# Varying an antibody's loops against thioredoxin 1

The target is thioredoxin 1 from Pirellulaceae: MSSPQLTHETYADFVASNPFAVVHCWAVWNGYDHQMRSALADQMPHFPQIAFAEFDVDPPDHHDICRELNVHGPPFLALYRDGVLVTSRVGLMDRADLRAFLDGLLNPAA

The starting binder is an antibody Fv, with heavy and light chains: VH: EVQLVQSGAEVKKPGASVKVSCKASGYTFTNSSIHWVRQAPGQGLEWIGGINLINGNIVYRRKFQGRVTMTADTSTSTVYMELSSLRSEDTAVYYCARYVSLSGFDVWGQGTLVTVSS VL: DVQVTQSPSSLSASVGDRVTITCRSSQSIYVVLRRRSLSWYLHKPGKAPQLLIYEVSKRASGVPDRFSGSGSGTDFTLTISSLQPEDFATYYCMQRHRRSWTFGQGTKVEIK

Structure prediction before any mutation:
Amino acid sequence: MSSPQLTHETYADFVASNPFAVVHCWAVWNGYDHQMRSALADQMPHFPQIAFAEFDVDPPDHHDICRELNVHGPPFLALYRDGVLVTSRVGLMDRADLRAFLDGLLNPAA
Amino acid sequence: EVQLVQSGAEVKKPGASVKVSCKASGYTFTNSSIHWVRQAPGQGLEWIGGINLINGNIVYRRKFQGRVTMTADTSTSTVYMELSSLRSEDTAVYYCARYVSLSGFDVWGQGTLVTVSS
Amino acid sequence: DVQVTQSPSSLSASVGDRVTITCRSSQSIYVVLRRRSLSWYLHKPGKAPQLLIYEVSKRASGVPDRFSGSGSGTDFTLTISSLQPEDFATYYCMQRHRRSWTFGQGTKVEIK
Repeated sequence: MSSPQLTHETYADFVASNPFAVVHCWAVWNGYDHQMRSALADQMPHFPQIAFAEFDVDPPDHHDICRELNVHGPPFLALYRDGVLVTSRVGLMDRADLRAFLDGLLNPAA
Repeated sequence: EVQLVQSGAEVKKPGASVKVSCKASGYTFTNSSIHWVRQAPGQGLEWIGGINLINGNIVYRRKFQGRVTMTADTSTSTVYMELSSLRSEDTAVYYCARYVSLSGFDVWGQGTLVTVSS
Repeated sequence: DVQVTQSPSSLSASVGDRVTITCRSSQSIYVVLRRRSLSWYLHKPGKAPQLLIYEVSKRASGVPDRFSGSGSGTDFTLTISSLQPEDFATYYCMQRHRRSWTFGQGTKVEIK
């Protein structure tokens, strides 16, 4: 099941419509984004409460959102709770780290 | 031109169901949400619920939970709202409306009068 | 649940008058990506509602500049600087709060 592709027009409503959302910011020129996409797909069945989506960093009309998020480079994950950015991370994660990172969205600061 | 075109007026008896359609055209259907809003005679606008077409999520106003069902057919760019167990107070004009981004309801259907009478 | 209250419920005015309608909510406005989720609508009998203002103060396409919106926190205002004959209608504010969309009860603007 593939995640939806967000645009500058759909991003805000997506994160506002979901109690928990994760956005993968990616680029076609970045080979690590294939690995990140695969790792997220593997985790999605374990996190039915989280809405996952993708956001291409290359289109010029996407750059304002990328600047607002301070995207230093793909792969980049932005984690949202009720439309509020709660954390983000640049770079590939191994399976255990990714799972812990996603768990933190659902179980803050315990 | 962005348009939402709704099905025609309905007359129903109490206890029946009604299903109203809303066909979208002129934009990318799956990049939006479609919501339903009604106005009963002498009343203001009342939000019923909506379907987010990006991911299929549906939200209903609590008052209608259990009586309303919203569905979409992406192949025909059409959303449906079905309201069951109709009562006379459900008599209203029902509108579908597009919600894109946080910019409010920018495009509305023409409205569908639903009359519930014994 | 967020409560949204408009005032006045109705008013009488003449063409050329400055009209002010207020919208108050029980909670501070919902903000996502620095965007404020409050909008204003015009509604005439027999017609679909029409979006006038979104994100508190931005005019929708084709809306004349006599319509303006302002406000912050819980208090918001729609202003019509010089009322025209086509502006006699009922006006609604609407707030989105997370996954809930709430209209005010409406303000009817009638010809004096």

The site centres on a target helix running from Y11 to S17, together with its flanking loops and nearby E68 and D82. It combines acidic side chains with small nonpolar patches. Numbering is sequential along each chain and follows no antibody convention.

Every structure and binding effect here comes from computation, with nothing measured in a laboratory. Each mutant is made from, and compared with, the best version so far, called the working design.

## 1. Heavy N52 and light L33

The first mutant combines N to S at heavy position 52 with L to D at light position 33, and predicted binding is far weaker. Heavy N52 only grazes target D13 and S17, whereas light L33 rests against target Y11, A12 and E68. The mutant cannot be placed reliably. Aspartate would plausibly lose nonpolar contact and repel target E68, but the two replacements cannot be judged separately.

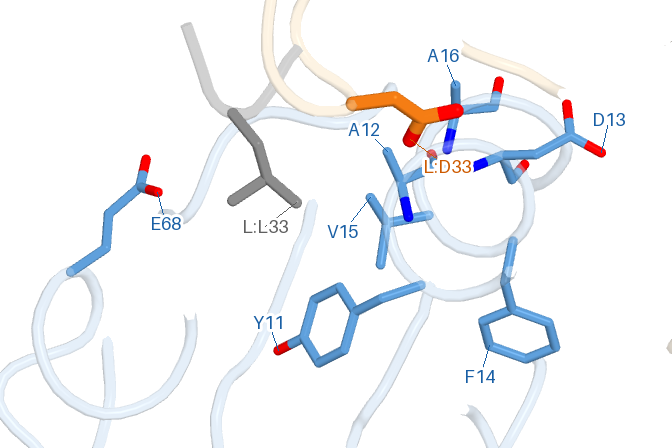
L to D at light position 33, laid onto the earlier pose, with the old side chain gray, the new one orange and target residues including Y11, A12 and E68 blue. Only one of the repeated predictions is pictured each time, with dashes for its possible hydrogen bonds; the discussion ignores those that don't recur across predictions.

## 2. Light Y30

Y to L at light position 30 comes out far behind in the prediction. The tyrosine lies against target A16 and hydrogen bonds to the backbone of target D82. Leucine has neither a ring nor a hydroxyl, so either loss could matter, and the mutant's pose is too uncertain to say which.

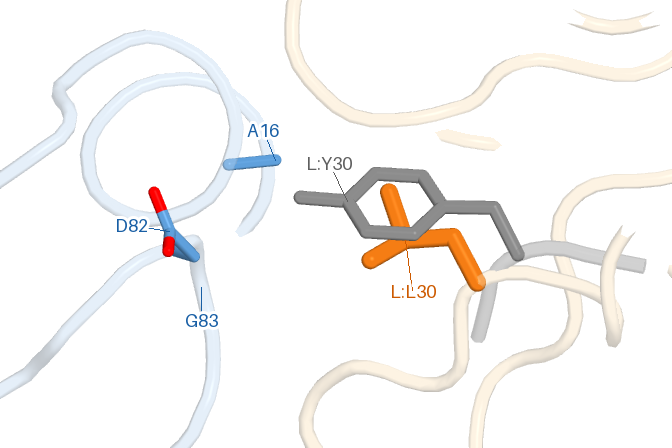
Y to L at light position 30, beside target A16, D82 and G83.

## 3. Heavy N31 and I54

Pairing N to K at heavy position 31 with I to L at heavy position 54 leaves predicted binding about the same. Both original residues touch target T10, and the isoleucine also meets target P4. Afterwards, the lysine only brushes target T7 and T10, and the leucine skims target P4, L6 and T10. This edge may be tolerant, or the effects may cancel. The pair is not kept.

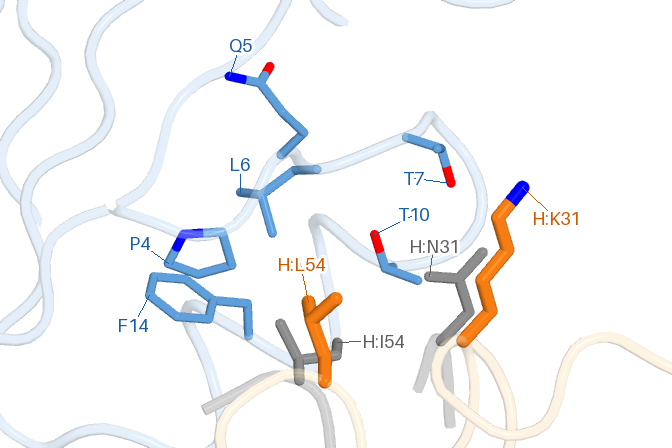
N to K at heavy position 31 and I to L at heavy position 54, near target P4, T7 and T10.

## 4. Light Y30

With Y to F at light position 30, the antibody is predicted to bind more weakly. Phenylalanine retains a ring that could cover target A16 but lacks the hydroxyl for bonding to the target D82 backbone. No dependable pose emerges. Still, the penalty is smaller than with leucine, suggesting that ring and hydroxyl both contribute.

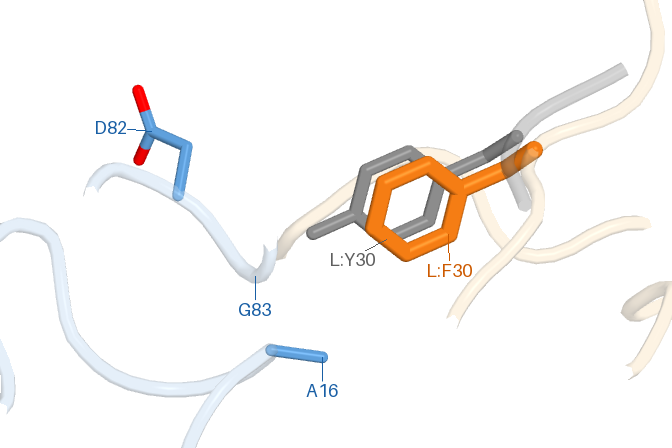
Y to F at light position 30, with target A16, D82 and G83.

## 5. Light R98

R to T at light position 98 is predicted to destabilize the complex greatly. The arginine lies alongside target D82 and forms a salt bridge, a close pairing of opposite charges. Threonine is short and neutral, so losing that bridge is the likely cause, although the mutant's placement is unresolved.

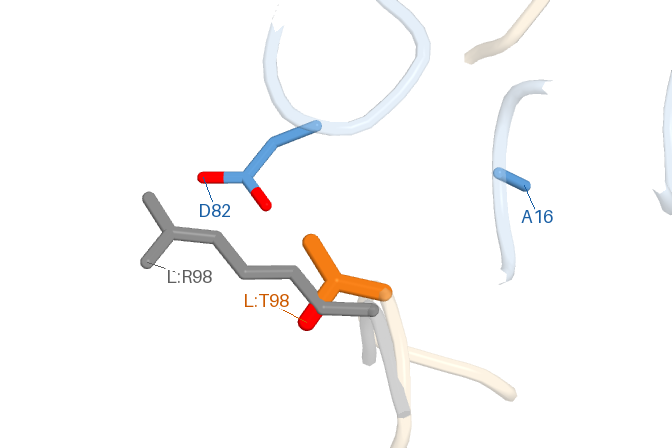
R to T at light position 98, near target A16 and D82.

## 6. Heavy N55

Predicted binding is stronger with N to F at heavy position 55. The asparagine hardly reaches target F14, N18 and A51, while phenylalanine settles against target F14. Bringing aromatic rings together can shield nonpolar surface from water, which probably outweighs the contact lost between heavy I54 and target P4. This mutant becomes the working design.

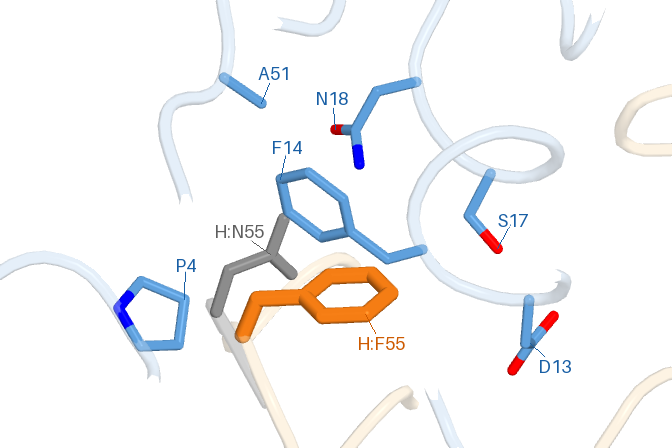
N to F at heavy position 55, among target D13, F14, S17 and N18.

## 7. Light R99

The mutant with R to Q at light position 99 comes out behind in the prediction. Arginine touches target S17 and P19 and makes a salt bridge to target D82. Glutamine stays against target S17 and hydrogen bonds to the target backbone at A16 and S17, but gives up the bridge.

Elsewhere, light R96 trades its hydrogen bond to target S17 for one to the target A16 backbone, while heavy S101 and light Y30 lose close contact with target E9 and A16, respectively. The new hydrogen bonds apparently do not repay these losses.

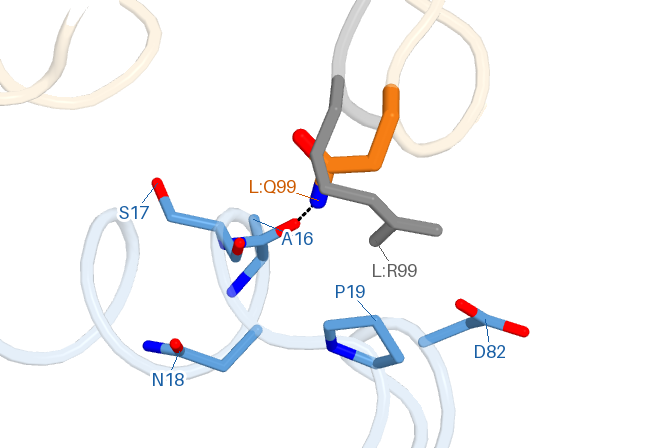
R to Q at light position 99, beside target A16, S17, P19 and D82.

## 8. Light Y30

Y to T at light position 30 makes predicted binding much weaker. The modelled complex is unreliable, but threonine's hydroxyl sits on a side chain probably too short to cover target A16 and reach the target D82 backbone as tyrosine does. As with leucine, removing the ring costs more than keeping it in phenylalanine.

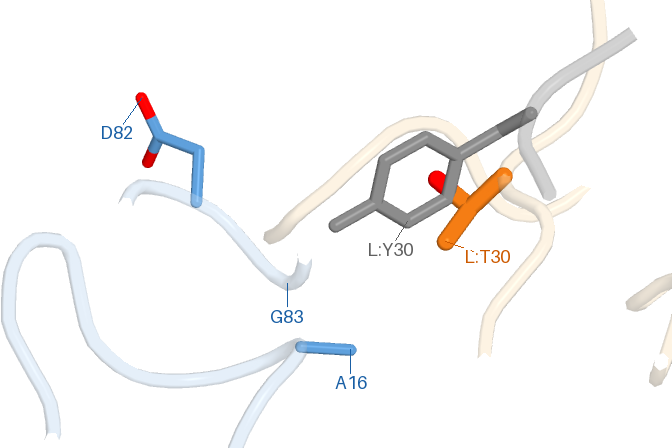
Y to T at light position 30, near target A16, D82 and G83.

## 9. Light R96

After R to W at light position 96, the antibody is predicted to bind far more weakly. Arginine supplies a salt bridge to target D13 and a hydrogen bond to target S17. Tryptophan cannot pair with the charge, and its rigid bulk may crowd the helix, though there is no trustworthy pose to confirm this.

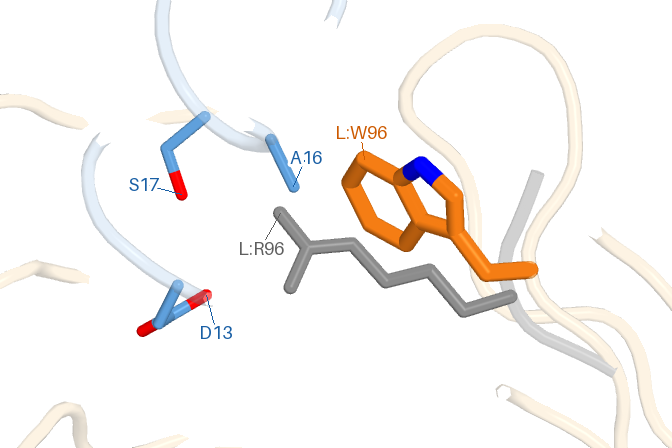
R to W at light position 96, laid onto the earlier pose beside target D13, A16 and S17.

## 10. Light R98

R to N at light position 98 is predicted to destabilize the complex. Asparagine still touches target D82, but the salt bridge is gone. The setback is milder than with threonine, perhaps because some contact survives. Both neutral replacements fall behind, which points to a role for the positive charge.

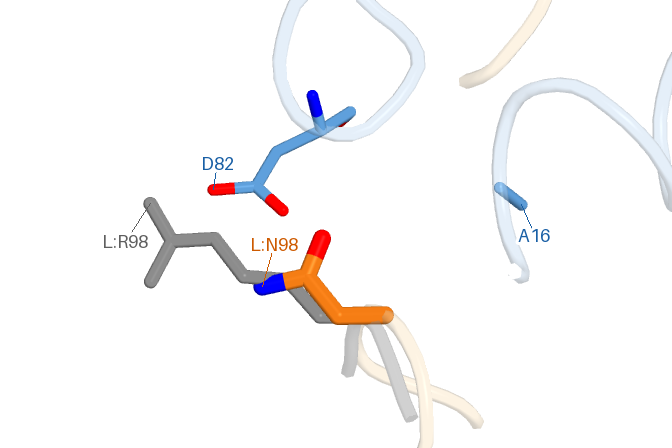
R to N at light position 98, with target A16 and D82.

## 11. Heavy S101 and light R35

Together, S to G at heavy position 101 and R to K at light position 35 come out ahead in the prediction. The serine touches target E9 and hydrogen bonds to its backbone, while glycine makes a backbone-to-backbone bond there. Light position 35 stays peripheral, grazing target A12 before and target H8 after.

Glycine's flexibility may help the heavy loop sit comfortably, but neither replacement is tested alone. Both enter the working design.

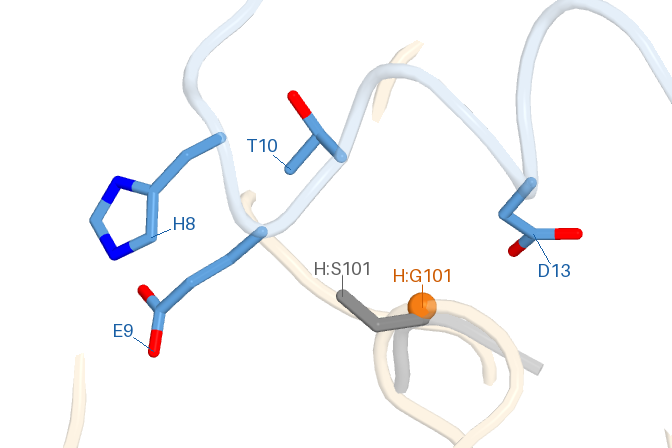
S to G at heavy position 101, near target H8, E9, T10 and D13.

## 12. Heavy I54

On its own, I to L at heavy position 54 is predicted to stabilize the complex. Isoleucine now meets only target T10, whereas leucine reaches target P4 as well, and heavy V100 gains contact with target E9. Branching farther from the backbone may suit this patch.

The same replacement brings no gain in mutant 3, where it comes with heavy K31 and without heavy F55 or the other retained changes, so its value seems to depend on context. This time leucine is carried forward.

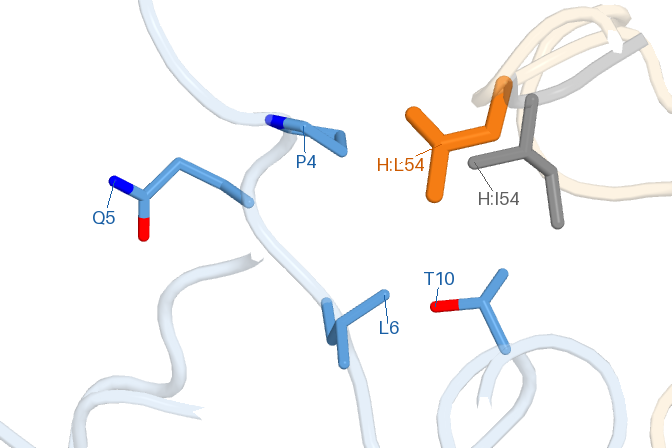
I to L at heavy position 54, beside target P4, Q5, L6 and T10.

## 13. Light V32

Predicted binding is far weaker with V to Q at light position 32. Valine sits against target A12. Glutamine keeps that contact, adds target V15 and hydrogen bonds to the target G83 backbone. However, light Y30 loses its bond to the target D82 backbone, and light R99 loses both its salt bridge to target D82 and its contact with target P19. The longer side chain seems to gain contacts at the expense of more valuable ones.

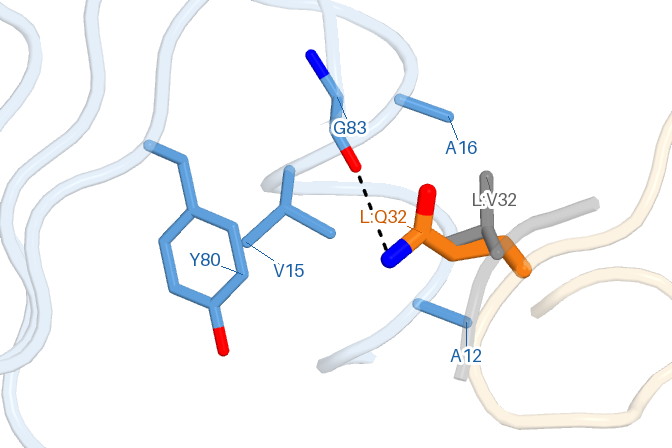
V to Q at light position 32, among target A12, V15, Y80 and G83.

## 14. Heavy N57

N to D at heavy position 57 falls far behind in the prediction. Asparagine hydrogen bonds to target N18 and the target S17 backbone, while aspartate merely skims S17. Light L33 and R34 also lose contact with target E68, as light R99 does with target P19. Despite its similar shape, aspartate lacks the amide's hydrogen bond donor and brings negative charge toward an acidic site, and either could explain the loss.

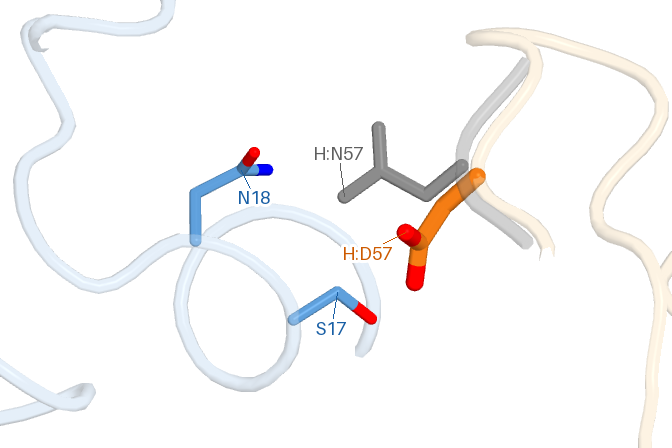
N to D at heavy position 57, next to target S17 and N18.

## 15. Heavy L54

A mutant carrying L to Q at heavy position 54 is predicted to bind more weakly. Leucine's fit against target P4 and T10 gives way to a hydrogen bond with the target Q5 backbone. Heavy F55 gains target L6 but loses target D13 and S17, and heavy N57 loses its bond to the target S17 backbone. The polar side chain may pull the loop out of a better arrangement, and leucine stays.

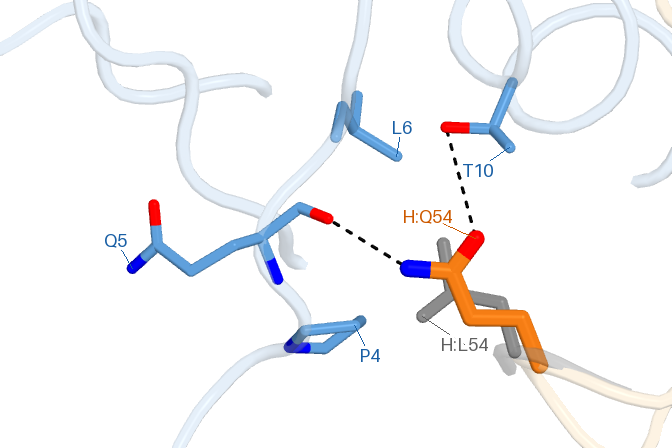
L to Q at heavy position 54, with target P4, Q5, L6 and T10.

## The resulting design

The best design overall is mutant 12: VH: EVQLVQSGAEVKKPGASVKVSCKASGYTFTNSSIHWVRQAPGQGLEWIGGINLLFGNIVYRRKFQGRVTMTADTSTSTVYMELSSLRSEDTAVYYCARYVGLSGFDVWGQGTLVTVSS VL: DVQVTQSPSSLSASVGDRVTITCRSSQSIYVVLRKRSLSWYLHKPGKAPQLLIYEVSKRASGVPDRFSGSGSGTDFTLTISSLQPEDFATYYCMQRHRRSWTFGQGTKVEIK

It carries I to L at position 54, N to F at position 55 and S to G at position 101 in the heavy chain, plus R to K at position 35 in the light chain. It is predicted to bind far more tightly than the start, and its interface is modelled with confidence.

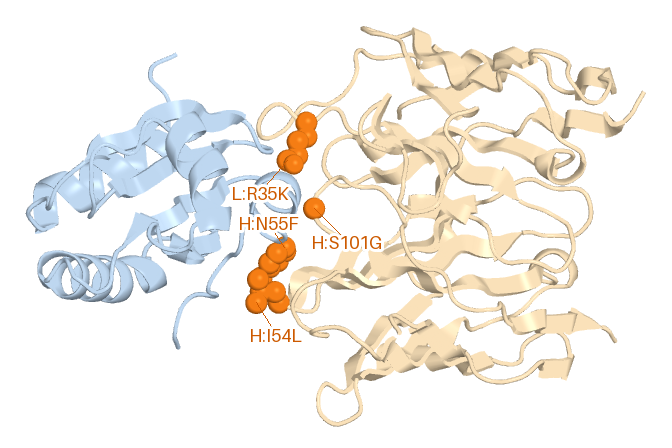
The final complex, with the target pale blue, the binder pale orange and side chains that differ from the start as orange spheres.

## What this target wants from a binder

The predictions favor positive charge facing the target's aspartates: light R96 for target D13, and light R98 and R99 for target D82. Along the helix, they favor tyrosine at light position 30, with both ring and hydroxyl, and a compact nonpolar residue at light position 32. Light L33 probably suits its patch too, though it is only changed as part of a pair.

On the heavy chain, they favor leucine at position 54 against target P4 and T10, an aromatic ring at position 55 against target F14, and a neutral amide at position 57 for target S17 and N18. Heavy G101 and light K35 are supported only together.

The predictions argue against adding acidic residues at this interface, neutralizing the bridging arginines, or putting glutamine in place of light V32 or heavy L54. A new hydrogen bond appears to be a poor trade here when it costs a salt bridge or unsettles the neighboring contacts.